Interviewer: The target is a type II toxin-antitoxin system HicB family antitoxin from Actinomycetes, possibly just one domain: MVVGRPTYTALASRDGRWWLIRVPGLGHNPEDGIYTQARKRADIEPMARELIALCLEVAMDSFDVQVELPGRS

The starting nanobody, numbered sequentially like the target: QVQLVESGGGLVQAGGSLRLSCAVSGRTFLAMGVGWFRQAPGKEREFVATIDISIGKTLYADSVKGRFTISRDTAKNMVFLQMNSLKIEDTALYYCAVREGGPLALSSDPSDYDYWGQGTQVTVSS

Designer: All structures and binding changes here are computed, not observed.

Interviewer: Say we put K to Y at position 57 and P to L at position 103 into the binder. Gain, loss, or no real change?

Designer: K57, in CDR2, lies against the target's L54 and forms a salt bridge with its E57. P103, in CDR3, grazes the target's M47 and E50. The prediction is a loss, with no reliable binding arrangement. Tyrosine cannot keep the salt bridge, which may contribute.

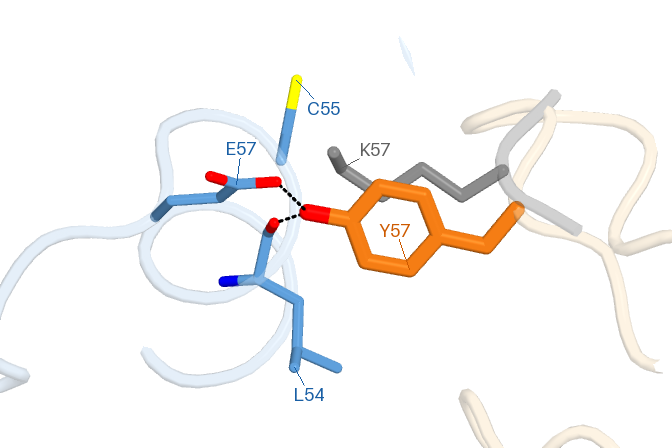
K to Y at position 57 near the target's L54 and E57, with the old side chain gray, the new one orange and target residues blue. Here and below, any dashes link polar atoms that lie close in one sampled model; the text follows the consensus of the predictions, so the two can differ.

Interviewer: Is S to G at position 54, with E to Y at position 100, an improvement?

Designer: S54, in CDR2, rests on the target's I34 and Y35, hydrogen bonding to the Y35 backbone. E100, in CDR3, pairs with the target's R17, leans on W18 and makes a backbone hydrogen bond to Q37. No, a large predicted regression, leaving the complex uncertain. Losing either serine's hydroxyl or glutamate's charge could matter.

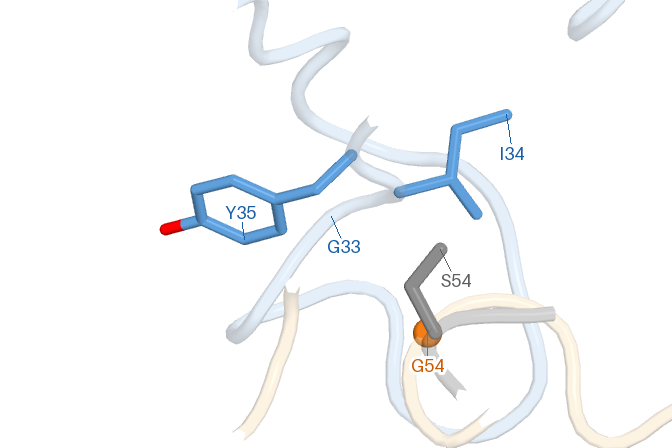
S to G at position 54, beside the target's I34 and Y35.

Interviewer: Do G to T at position 33 and Y to R at position 115 make a better binder?

Designer: G33, in CDR1, has no lasting contact, while Y115, in CDR3, brushes the target's R17. Yes, binding is predicted to improve, and this becomes the current lead. Neither new residue touches the target consistently, so contacts don't explain it.

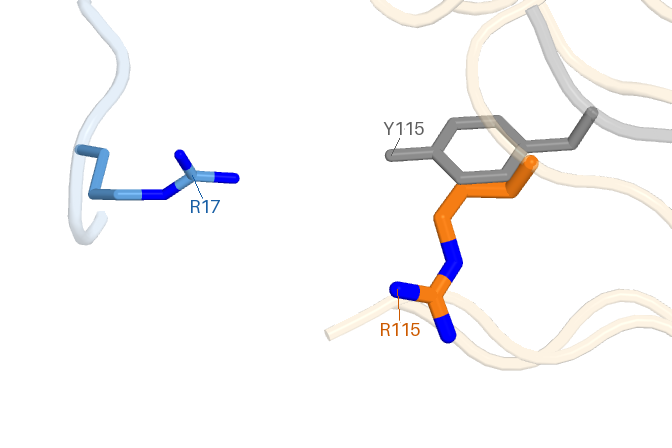
Y to R at position 115, with the target's R17.

Interviewer: Suppose we add A to Q at position 105. Gain, loss, or neither?

Designer: A105, in CDR3, only skims the target's E50. No real change is predicted, so we keep alanine. Glutamine skims E50 too, suggesting its extra length finds nothing useful.

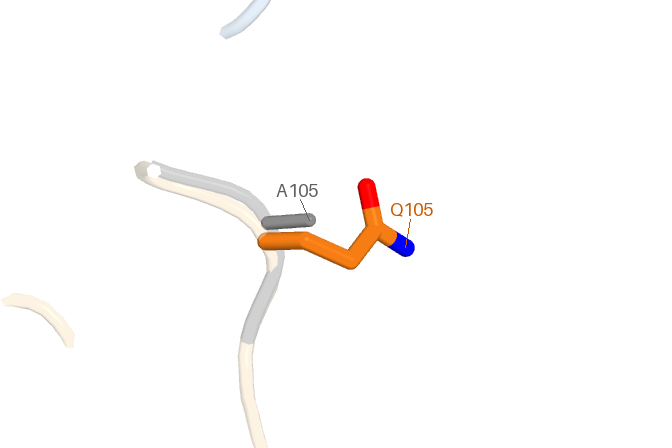
A to Q at position 105, with no target residue near enough to draw.

Interviewer: Does L to T at position 30, with P to S at position 103, improve binding?

Designer: L30, in CDR1, sits against the target's Y35, and P103 just reaches its E50. No, a predicted regression. T30 still meets Y35, and S103 gains a hydrogen bond to E50. That bond may not repay the loss of leucine's greasy surface or proline's rigidity.

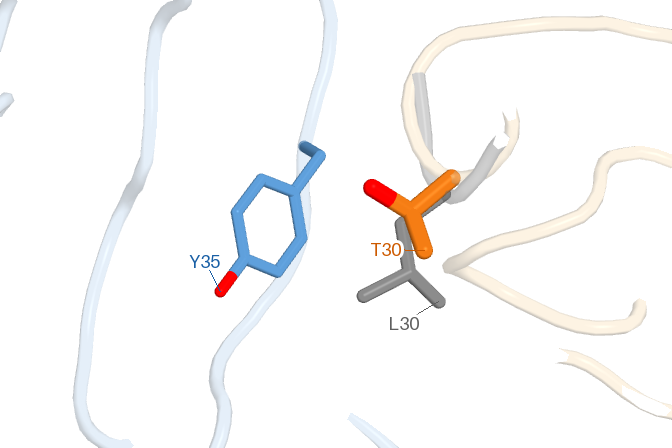
L to T at position 30, next to the target's Y35.

Interviewer: Does A to D at position 31 make this a better binder?

Designer: A31, in CDR1, nestles against the target's Y35, T36 and Q37. No, a far worse one by prediction, with no dependable fit. A snug spot that suits a methyl group probably cannot take a larger, charged side chain that prefers water.

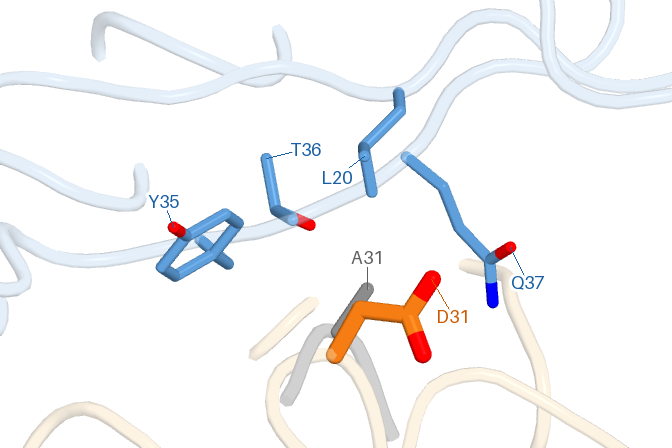
A to D at position 31, by the target's Y35, T36 and Q37.

Interviewer: Say we combine S to W at position 54 with E to Y at position 100. Gain, loss, or no real change?

Designer: S54 has its hydrogen bond and packing at the target's I34 and Y35; E100 holds the target's W18 and Q37. A large predicted loss, without a trustworthy complex. Tryptophan may crowd the strand, but both steps with tyrosine at 100 also change S54, so the effects are inseparable.

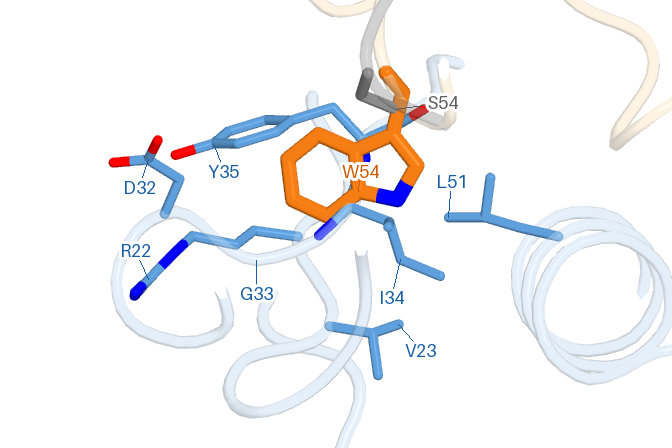
S to W at position 54, overlaid on the earlier design's pose near the target's I34, Y35 and L51.

Interviewer: Is L to F at position 30, plus G to Y at position 101, an improvement?

Designer: L30 leans on the target's Y35, and G101, in CDR3, lightly touches its W18 and Q37. No, a large computed regression. F30 keeps Y35, while Y101 presses on W18 and Q37 and hydrogen bonds to the target's D15. But the binder's E100 loses both W18 and Q37, and its T28 leaves the target's L20. The added bulk seems to displace more valuable contacts.

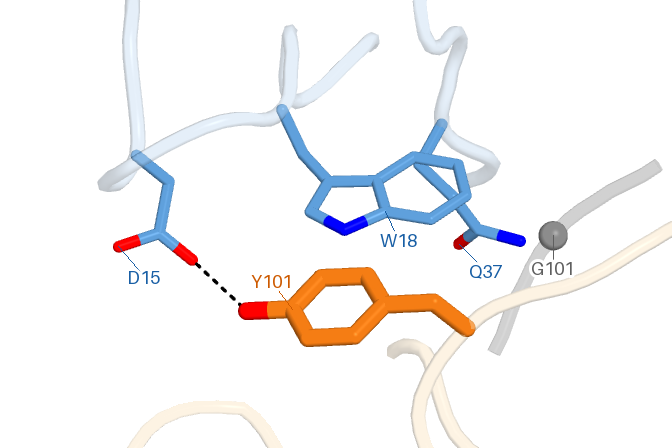
G to Y at position 101, with the target's D15, W18 and Q37.

Interviewer: Do L to S at position 30 and A to P at position 31 make a better binder?

Designer: L30 covers the target's Y35, and A31 meets its Y35, T36 and Q37. No, a far worse one is expected, and its placement is unresolved. Serine gives up hydrophobic surface and proline constrains the backbone; either could unsettle CDR1.

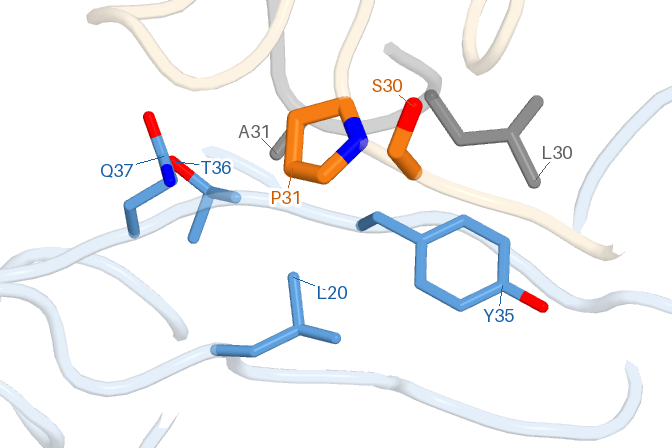
L to S at position 30 and A to P at position 31, near the target's Y35, T36 and Q37.

Interviewer: Take S to F at position 54 with L to F at position 104. Gain, loss, or neither?

Designer: S54 holds the target's strand at I34 and Y35. L104, in CDR3, contacts the target's T36 and helical M47, E50 and L51, with a backbone hydrogen bond to E50. A large predicted loss, with no convincing arrangement. Either ring could be too bulky for its site.

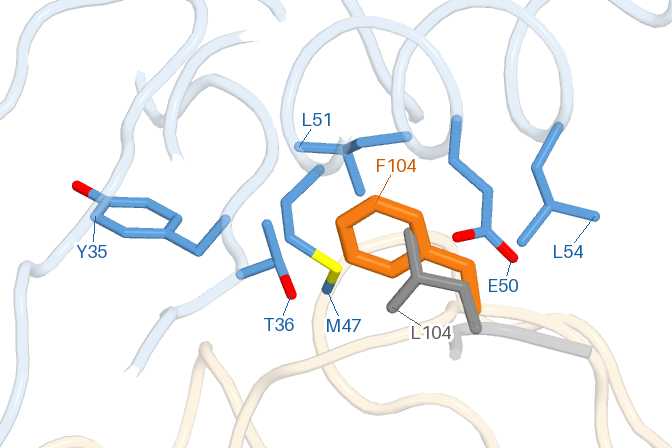
L to F at position 104, overlaid on the earlier design's pose by the target's T36, M47, E50 and L51.

Interviewer: Does A to P at position 31 alone improve binding?

Designer: Alanine there fits against the target's Y35, T36 and Q37. No, a large predicted regression, with no settled complex. So this mutation suffices to do the damage, perhaps because proline's ring crowds the site or bends the loop.

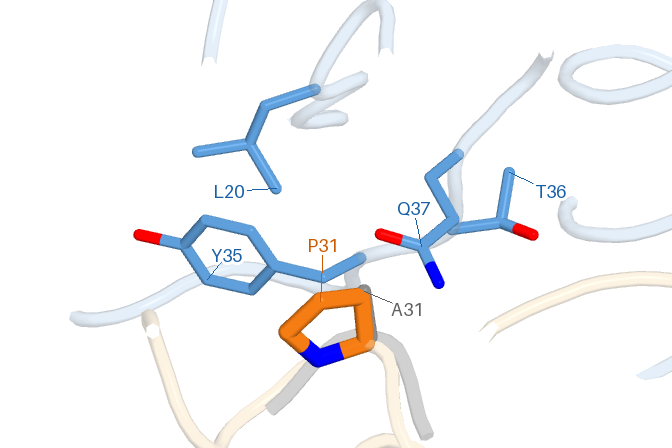
A to P at position 31, facing the target's Y35, T36 and Q37.

Interviewer: Does A to P at position 31 with A to S at position 105 make a better binder?

Designer: A31 sits on that same strand, and A105 grazes the target's E50. No, a far worse one in the prediction, again without a reliable fit. Proline alone does likewise, so we learn only that serine doesn't rescue it.

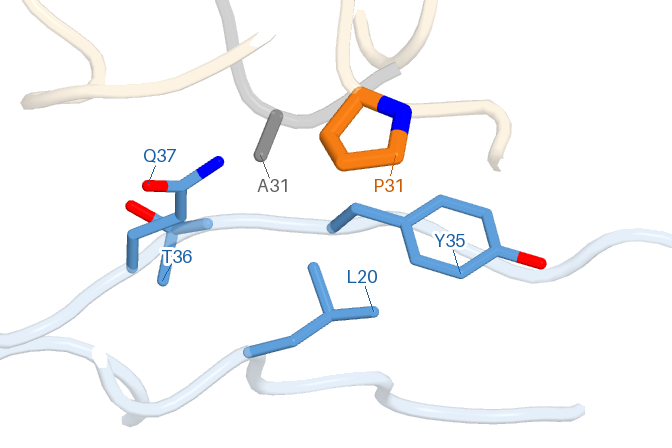
A to P at position 31, with the target's L20 and Y35 through Q37.

Interviewer: Say we introduce A to Y at position 31 and S to R at position 54. Gain, loss, or no real change?

Designer: Both small residues touch the target's Y35, with A31 also reaching T36 and Q37, and S54 reaching I34. A large predicted loss, and the binder cannot be placed with confidence. Big side chains plausibly hold it off the strand, though I can't apportion the blame.

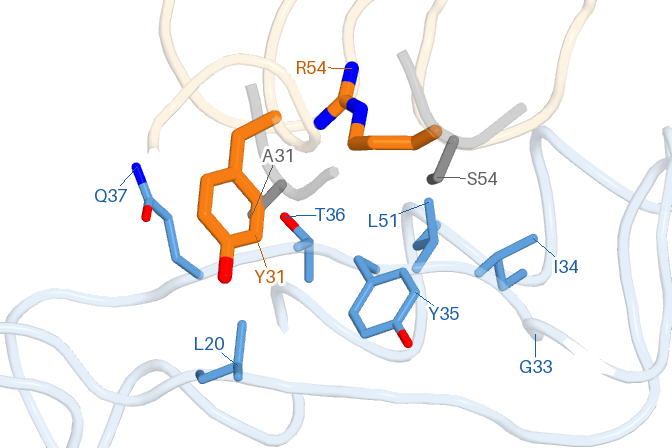
A to Y at position 31 and S to R at position 54, along the target's I34 through Q37.

Interviewer: Is D to L at position 52 an improvement?

Designer: D52, in CDR2, makes no persistent contact. Yes, a predicted improvement, and it joins the current lead. The new leucine just brushes the target's L54. So light a contact may not explain everything; removing a charge beside a hydrophobic patch could also help.

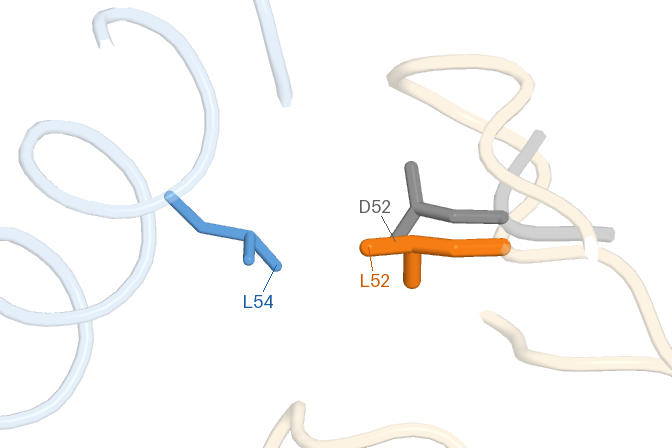
D to L at position 52, near the target's L54.

Interviewer: Do I to L at position 55 and L to R at position 104 make a better binder?

Designer: I55, in CDR2, rests on the target's I34, L54 and C55. L104 contacts the target's T36, M47, E50, L51 and L54, and its backbone bonds to E50. No, a far worse one is predicted. L55 keeps isoleucine's contacts and adds L51, whereas R104 merely grazes E50. Arginine is the likelier cause, since its charge suits this largely hydrophobic surface poorly.

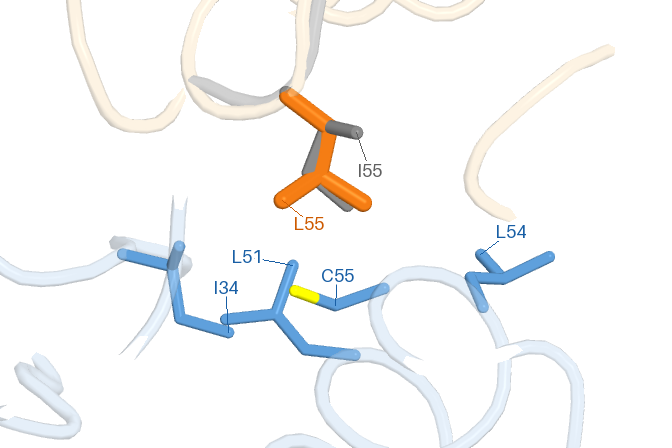
I to L at position 55, among the target's I34, L51, L54 and C55.

Interviewer: Consider I to A at position 55 with P to Q at position 103. Gain, loss, or neither?

Designer: I55 lies on the target's I34, L54 and C55, while P103 skims its E50. A large predicted loss. A55 hardly reaches L54 and C55, and Q103 only brushes the target's M47. The binder's T28 and E100 also lose the target's D15 and W18, respectively. Alanine probably underfills the patch, though replacing proline may contribute.

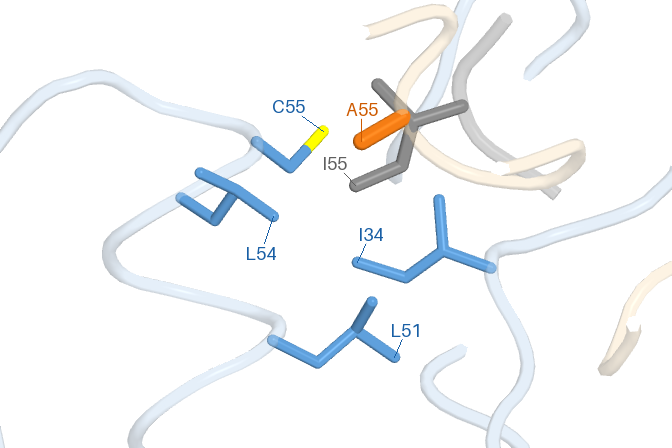
I to A at position 55, with the target's I34, L51, L54 and C55.

Interviewer: Does I to L at position 55, with R to K at position 99, improve binding?

Designer: I55 touches the target's I34, L54 and C55; R99, in CDR3, has no regular contact. Yes, a predicted improvement, making this the current lead. L55 adds the target's L51, while K99 makes no lasting contact. The binder's R115 also no longer sits near the target's like-charged R17. Better packing or less repulsion could be responsible, and neither mutation is isolated.

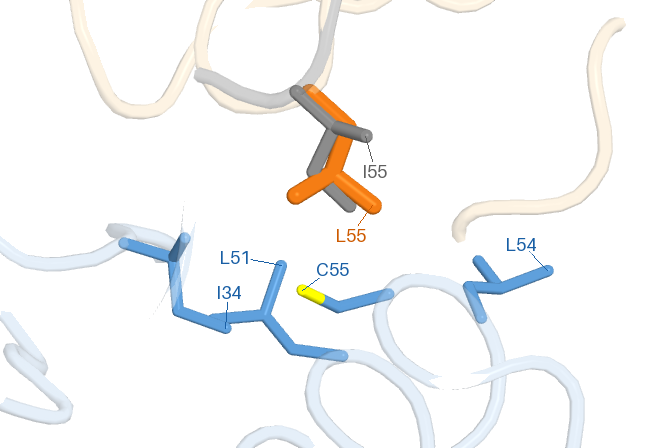
I to L at position 55, beside the target's I34, L51, L54 and C55.

Interviewer: Which design is best overall?

Designer: That one, predicted to bind far better than the start, with a confidently modelled interface. Its new residues are T33, L52, L55, K99 and R115: QVQLVESGGGLVQAGGSLRLSCAVSGRTFLAMTVGWFRQAPGKEREFVATILISLGKTLYADSVKGRFTISRDTAKNMVFLQMNSLKIEDTALYYCAVKEGGPLALSSDPSDYDRWGQGTQVTVSS

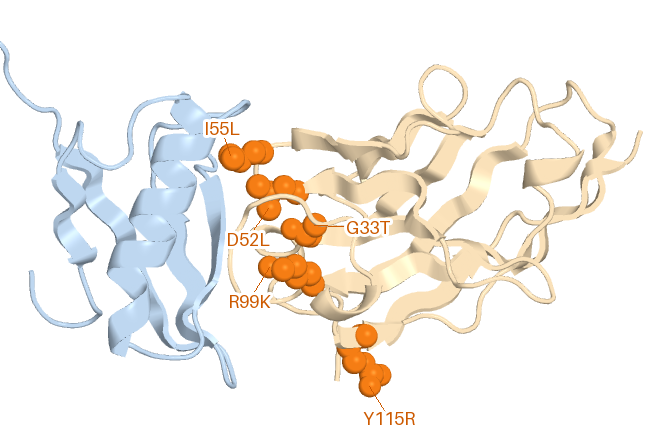
The final complex, target pale blue and binder pale orange, with side chains that differ from the start as orange spheres.

Interviewer: What does this target want from a binder?

Designer: Along the target's I34 to Q37 strand, the predictions favor small side chains, A31 and the hydrogen-bonding S54, with L30 against Y35. At the target's helix, they favor leucines: L55 on L51, L54 and C55, L104 on M47, E50, L51 and L54, and L52 nearby. The lead also keeps salt bridges from R27 to the target's D15 and K57 to its E57, while T28 and the E100 backbone hydrogen bond to its Q37.

They argue against aspartate or proline at binder position 31. Less certainly, because those mutations come in pairs, they discourage bulk at 31, 54 or 101, alanine at 55, arginine or phenylalanine at 104, and replacing L30, K57, E100 or P103. A new contact appears to be worth little if it disturbs those already holding the complex together.